Interviewer: The target is an unannotated protein from an Actinomycetota bacterium.

Target sequence: MVYAQSPPPNVGAREGDVVTITYNPARALVVVPAIQGLLITDATAQLAPLGLQLTISGKLNDPTIPINQIISQDPPANTEARSGSAVSVVVSGGAGDLVVPNIEGQVSSAAQQLLTTAPYNFVVTVVEEPSTTVEKGRAIRTDPVIGSPIGNAATITLVISSGSTKVLVPDVETMTEAEAQAALNSMGLVWEMRYVNVLSGDPNEGRVISQTQQPGTSVAPGSKVTLVVGRVTTP

Starting minibinder: MSKKEELLKALEEARKNGEEDVPAAELKFYNTKKGITYDVDFYKKEVQIIIRKGKDSSRLTIPLDEFKEYIDEIVKSIES

This is the structural model for those sequences.
Amino acid sequence: MVYAQSPPPNVGAREGDVVTITYNPARALVVVPAIQGLLITDATAQLAPLGLQLTISGKLNDPTIPINQIISQDPPANTEARSGSAVSVVVSGGAGDLVVPNIEGQVSSAAQQLLTTAPYNFVVTVVEEPSTTVEKGRAIRTDPVIGSPIGNAATITLVISSGSTKVLVPDVETMTEAEAQAALNSMGLVWEMRYVNVLSGDPNEGRVISQTQQPGTSVAPGSKVTLVVGRVTTP
Amino acid sequence: MSKKEELLKALEEARKNGEEDVPAAELKFYNTKKGITYDVDFYKKEVQIIIRKGKDSSRLTIPLDEFKEYIDEIVKSIES
């Protein structure tokens, strides 16, 4: 049920009229109740029988106190105040709008500790991803991204480097050209062919004599291995 | 119009046309079960809510730029 009305008019003096002077006795002293922890509407209801008013003087983010509950009051509880006076309160904004902290490059345990403790208290899901620029075991990024607005106790994904995706160069010496190419292809490597002259009947004819990357060398996917293969020149 | 919608409209009016000494909007609500009256006045910088029950009253003063955060609590108080 809603009505709209103007405030009552003030009584004012008119030219030539007697000014009405009202002397008010000192307002009664009342004991300020404890309103910490209450919502502002409940606190206002407690103050009404005492003639005390409520003013919100500030808001402070405190993730340990629910949003809109009173953190502090002035005057303090159990002190005296005159009826009609205001109790000023600071209200919790809860966690407020946090931002995802910059944990890039931190060791996974340190990043998780920062993200799971106050003020963030995030629920962290850890995933791993290869990286050529971030050392194994260190944070690459988060989702939501670093610097994004985020709420207290939100779920966040922390992406940790698993290191470089590396492949081992196979030993292709003495394989045929086709066998060597297949072995390199199965490892995600590429090749470049070089040929050297051998005599007809040479054990190296059509076979790999040398390779530019030693067997067992750890290389990036798509790395080039040069194969030196023996070939009989035509006369 | 819901009570929340009326409060939001009054808030917008105060943001556009509010003055320090004259309310841009005045709304009155009742909780008839509890006998409580809410007089809500919207000024340039604040909202003043006088909550009355019988002879007892108290004024709740909320900064205008924070008022929206309390609307659901206020409507719940009026309707409960």

Designer: Nothing here is measured; every structure and every effect on binding is a model's prediction.

Interviewer: The first round is E73R. The binder's E73, on its second helix, rests against target L39 and T41 and hydrogen bonds to I40 and T41. True or false: predicted binding changes very little.

Designer: False; it deteriorates, and the variant has no reliable docked position. Arginine is longer and oppositely charged, and probably fits poorly beside backbone groups that suit glutamate. The starting sequence remains the working design.

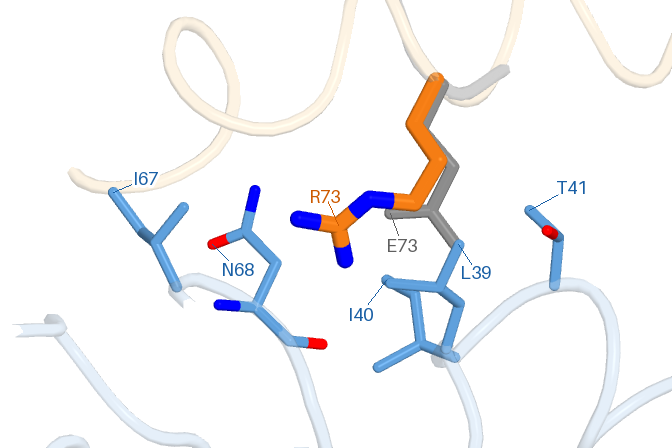
E73R laid onto the earlier pose near target L39, I40 and T41, with the old side chain gray, the new one orange and target residues blue. Dashes in these pictures mark polar contacts in a single prediction; a bond that most other predictions lack is treated as absent in the text.

Interviewer: The binder's I51, on its third strand, touches target T44. Does I51F make it stick better?

Designer: Yes, predicted binding improves. The ring reaches T41, T44 and A45 on a target helix, and binder L60 now meets T44 too. A broad, nonpolar face seems to cover these small side chains better. I51F joins the working design.

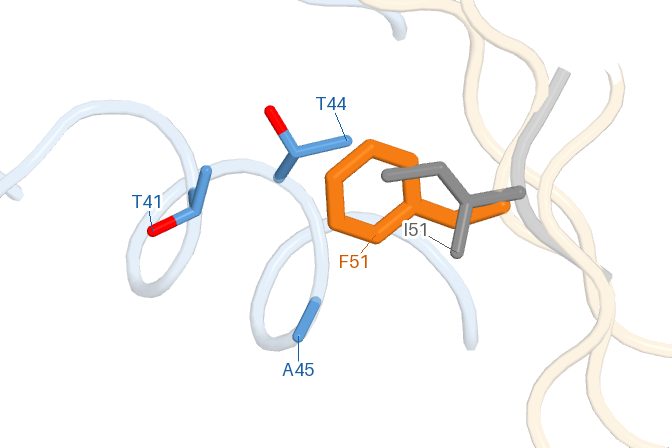
I51F with target T41, T44 and A45.

Interviewer: On the fourth strand, binder S58 lies against target T44 and A48 and hydrogen bonds to the backbone of L52. Is S58G an improvement?

Designer: No, it's a large predicted step backward, with no dependable binding arrangement. Glycine removes the hydroxyl and loosens the strand, and either could matter.

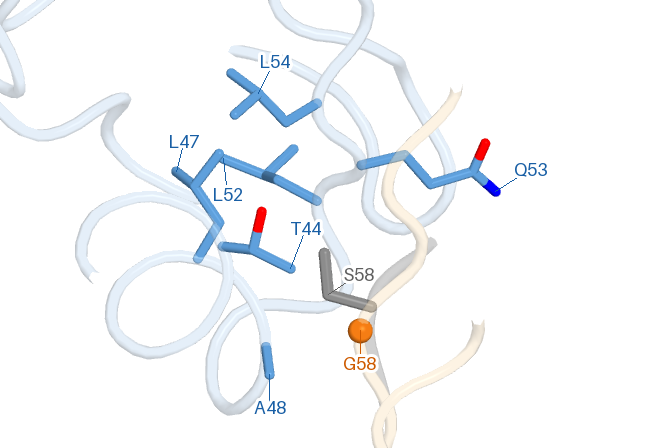
S58G with target T44, A48 and L52.

Interviewer: Take the same serine, between the target's helix and L52. Does S58Q raise, lower or preserve binding?

Designer: It lowers predicted binding sharply, again leaving the placement uncertain. Glutamine can form hydrogen bonds, but is probably too long for this space. Serine stays.

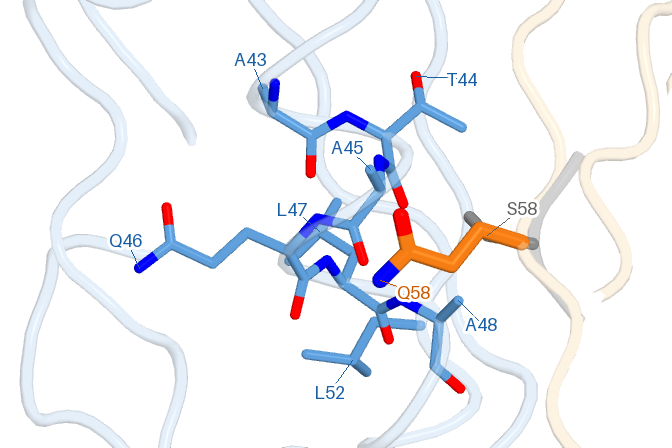
S58Q laid onto the earlier pose near target T44, A48 and L52.

Interviewer: Binder F51 covers target T41, T44 and A45. True or false: F51V makes little difference.

Designer: False; modelled binding weakens. Valine reaches only T44, and binder L60 loses its contact with that residue. Much like the original isoleucine, it appears too small to span the helix face.

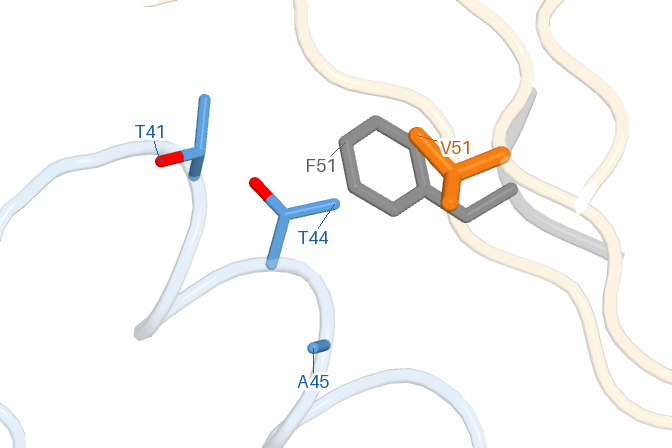
F51V with target T41, T44 and A45.

Interviewer: On the second helix, binder E69 forms a salt bridge with target K59. Does E69D help?

Designer: Yes, predicted binding improves greatly. Aspartate keeps the salt bridge, though it also sits near the like charge of target D97. Those contacts don't explain the gain; perhaps the shorter side chain lets the helix settle more favorably. E69D is carried forward.

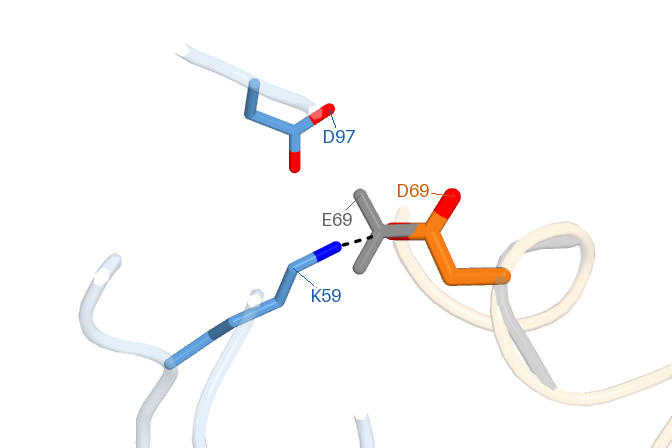
E69D with target K59 and D97, the old binder laid onto the new pose.

Interviewer: Binder L60, on the fourth strand, nestles against target I40, T44 and L54. Is L60K better than the working design?

Designer: No, it's predicted to be far worse, and no convincing complex emerges. Lysine would put a charge in a largely nonpolar patch, likely giving up water without finding a partner.

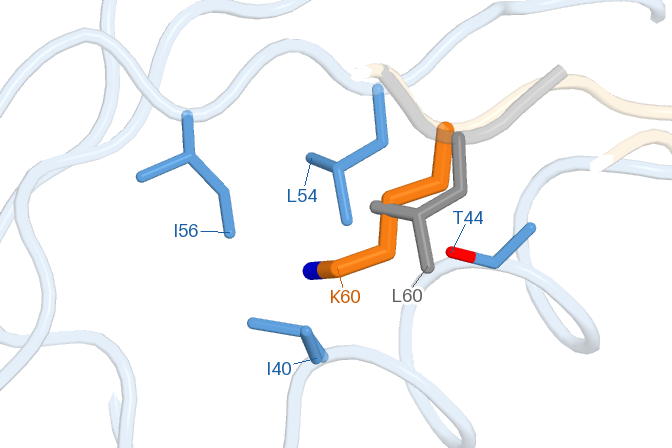
L60K laid onto the earlier pose near target I40, T44 and L54.

Interviewer: In the working design, binder F51 touches target T41 and T44. Which way does F51W move binding, if at all?

Designer: It roughly preserves predicted binding. Tryptophan covers target T44, A45 and A48 but leaves T41, while binder S58 and L60 both lose T44. The gains and losses plausibly cancel, so phenylalanine stays.

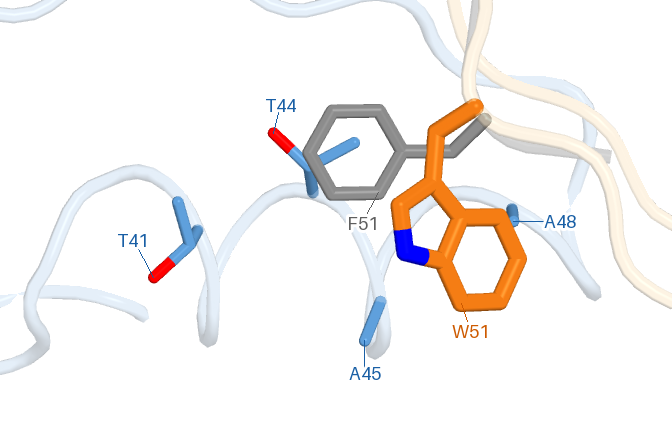
F51W with target T41, T44, A45 and A48.

Interviewer: Back to binder E73, with its hydrogen bonds to target I40 and T41 and its contact with L39. True or false: E73V changes binding very little.

Designer: True, by the prediction. Valine gives up those bonds and leans on target I40 and N68. Binder L60 trades target I40 for I56, which binder P63 stops touching. Nonpolar contact may make up for the lost bonds, so they don't look indispensable. We keep glutamate.

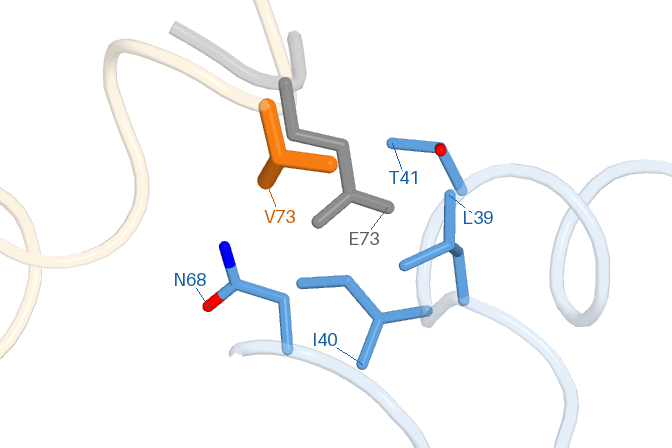
E73V with target L39, I40, T41 and N68.

Interviewer: Binder Y30, on the first strand, has no lasting target contact, and E66, on the second helix, only grazes target I56 and K59. Does Y30K/E66Q strengthen binding?

Designer: Yes, it improves in the model. K30 has no lasting contact either, and Q66 grazes the same pair, so the contacts offer no explanation. Neither change can be credited alone, and both enter the working design.

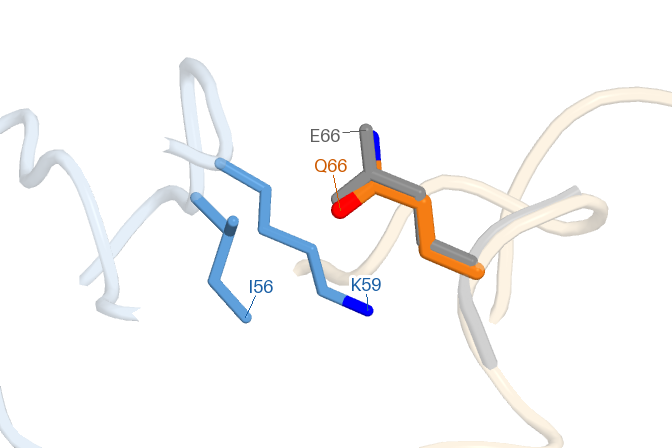
E66Q with target I56 and K59.

Interviewer: Is F51N an improvement? It replaces the binder's ring against target T41 and T44.

Designer: No, it's a major predicted setback. Asparagine merely brushes T44, and binder S58 and L60 lose their contacts there. Being both small and polar, it presumably offers this surface even less than valine does.

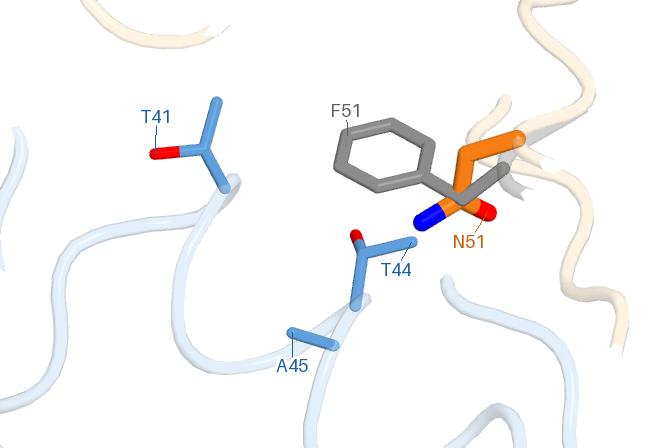
F51N with target T41, T44 and A45.

Interviewer: Binder A10, on the first helix, makes no consistent contact with the target. Does A10G raise, lower or preserve binding?

Designer: It preserves it, as modelled. Glycine makes no consistent contact either, though binder S58 picks up target L47. Glycine generally destabilizes helices, but no cost to binding shows here. Alanine remains.

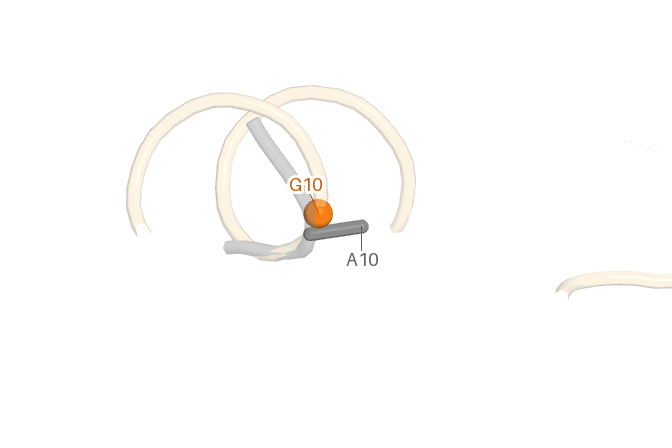
A10G, with no target residue close enough to draw.

Interviewer: Binder S58 still sits against target T44 and A48, bonded to the L52 backbone. True or false: S58L leaves binding much the same.

Designer: False; predicted binding deteriorates badly. Leucine touches target T44, L47, A48, Q53 and L54, but the hydrogen bond is gone, binder F51 loses T41 and binder L60 loses T44. Its bulk probably wedges those neighbors away. Touching more residues need not mean fitting better.

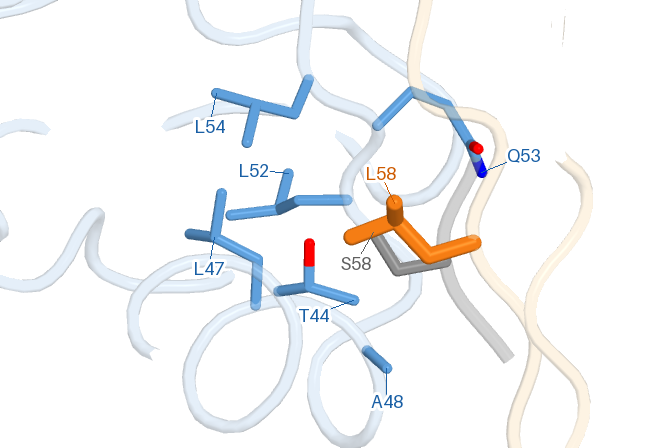
S58L with target T44, L47, A48, L52, Q53 and L54.

Interviewer: Binder K76, on the second helix, has no regular partner on the target. Does K76E make the binder hold tighter?

Designer: No, predicted binding stays roughly where it was. Glutamate finds no partner either, which may be why reversing the charge matters so little. The change is dropped.

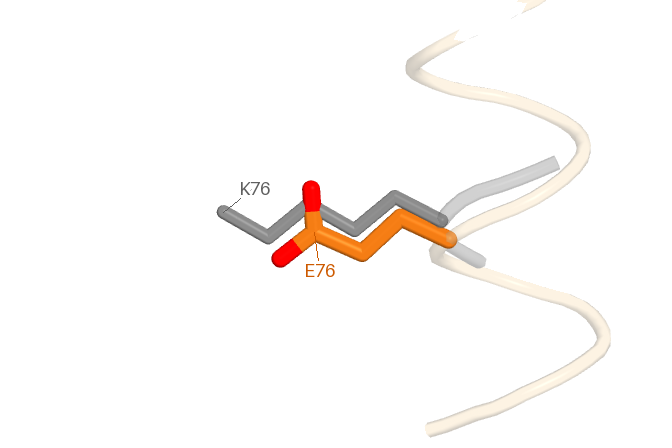
K76E, with no target residue near enough to show.

Interviewer: Binder A25, on the first strand, has no persistent target contact. Is A25S an improvement?

Designer: Yes, a predicted improvement. Serine has no persistent contact either, so the interface doesn't account for it. An indirect effect on the binder's own shape is possible, but that is a guess. A25S goes into the working design.

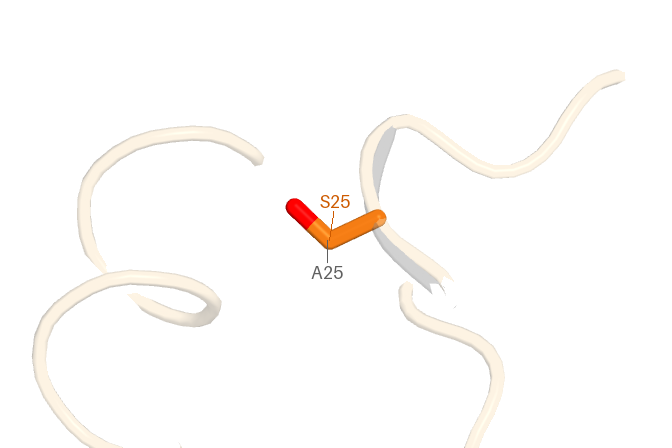
A25S, the old binder laid onto the new pose, with no target residue close enough to draw.

Interviewer: Binder F51 now rests on target T44, and binder D56, on the fourth strand, on target A48 and P49. What does F51E/D56Q do to binding?

Designer: It lowers it, according to the model. E51 only skims T44 and A45, Q56 keeps P49 but loses A48, and binder R59 gains contact with target Q53. Losing the ring would fit the earlier rounds, but the two effects can't be separated. Neither change is kept.

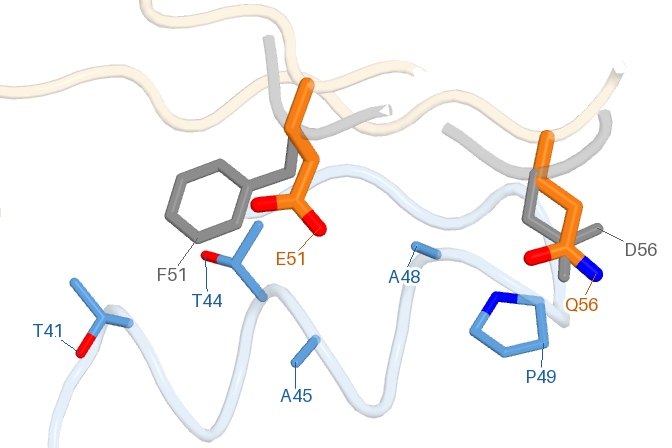
F51E/D56Q with target T44, A45, A48 and P49.

Interviewer: Binder S58 touches target A48 and keeps its bond to the L52 backbone. True or false: S58R has little effect.

Designer: False; computed binding falls steeply, with no trustworthy placement on the target. Arginine is probably much too large. Together with glycine, glutamine and leucine, it suggests the site needs both serine's size and its hydroxyl.

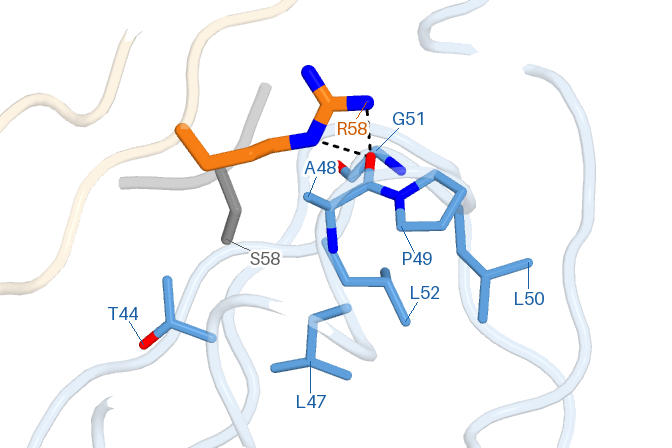
S58R with target A48, L52 and their neighbors.

Interviewer: Binder L60 lies against target I40 and L54. Does L60H make it stick better?

Designer: No, it makes predicted binding much worse, and the model can't settle on a complex. Histidine's polar ring, like lysine's charge, seems a poor match for these oily side chains.

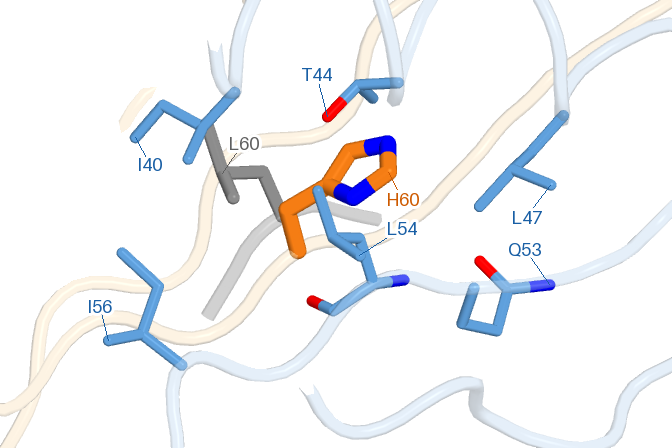
L60H laid onto the earlier pose near target I40, T44 and L54.

Interviewer: Which design comes out best overall?

Designer: The one carrying A25S/Y30K/I51F/E66Q/E69D. It is predicted to bind far better than the start, and its interface is modelled with confidence.

Final sequence: MSKKEELLKALEEARKNGEEDVPASELKFKNTKKGITYDVDFYKKEVQIIFRKGKDSSRLTIPLDQFKDYIDEIVKSIES

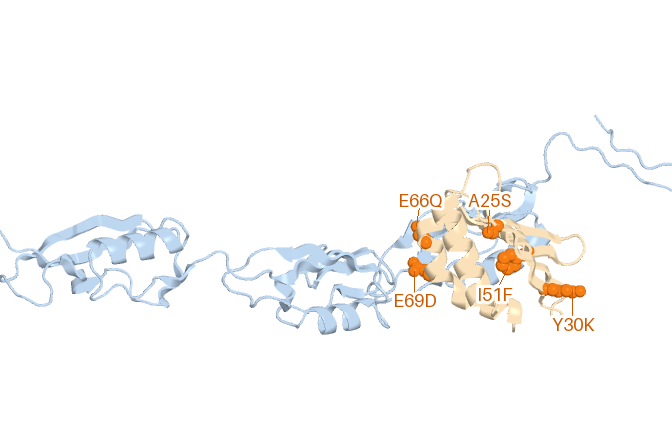
The whole final complex, target pale blue and binder pale orange, with side chains that differ from the start as orange spheres.

Interviewer: What does this target want from a binder?

Designer: The predictions favor a strand paired with the target's own, with binder R59 and T61 making backbone hydrogen bonds to target Q53, L54 and I56. Around it they favor nonpolar packing: binder L60, I62, P63 and Y70 together cover target I40, L54, I56 and V91. Of those, only position 60 is varied, and lysine and histidine are both to be avoided there.

Binder position 58 favors serine, bonded to the target's L52 backbone, over both glycine and the larger side chains tried. Position 51 favors an aromatic ring over target T44, with phenylalanine and tryptophan on par, and smaller or polar residues best avoided. At binder position 69, aspartate facing target K59 brings the largest predicted gain. At position 73, near target I40 and T41, glutamate or valine serves, while arginine does worse. The predictions also favor serine at binder position 25, and lysine at 30 together with glutamine at 66, for reasons the contacts don't reveal.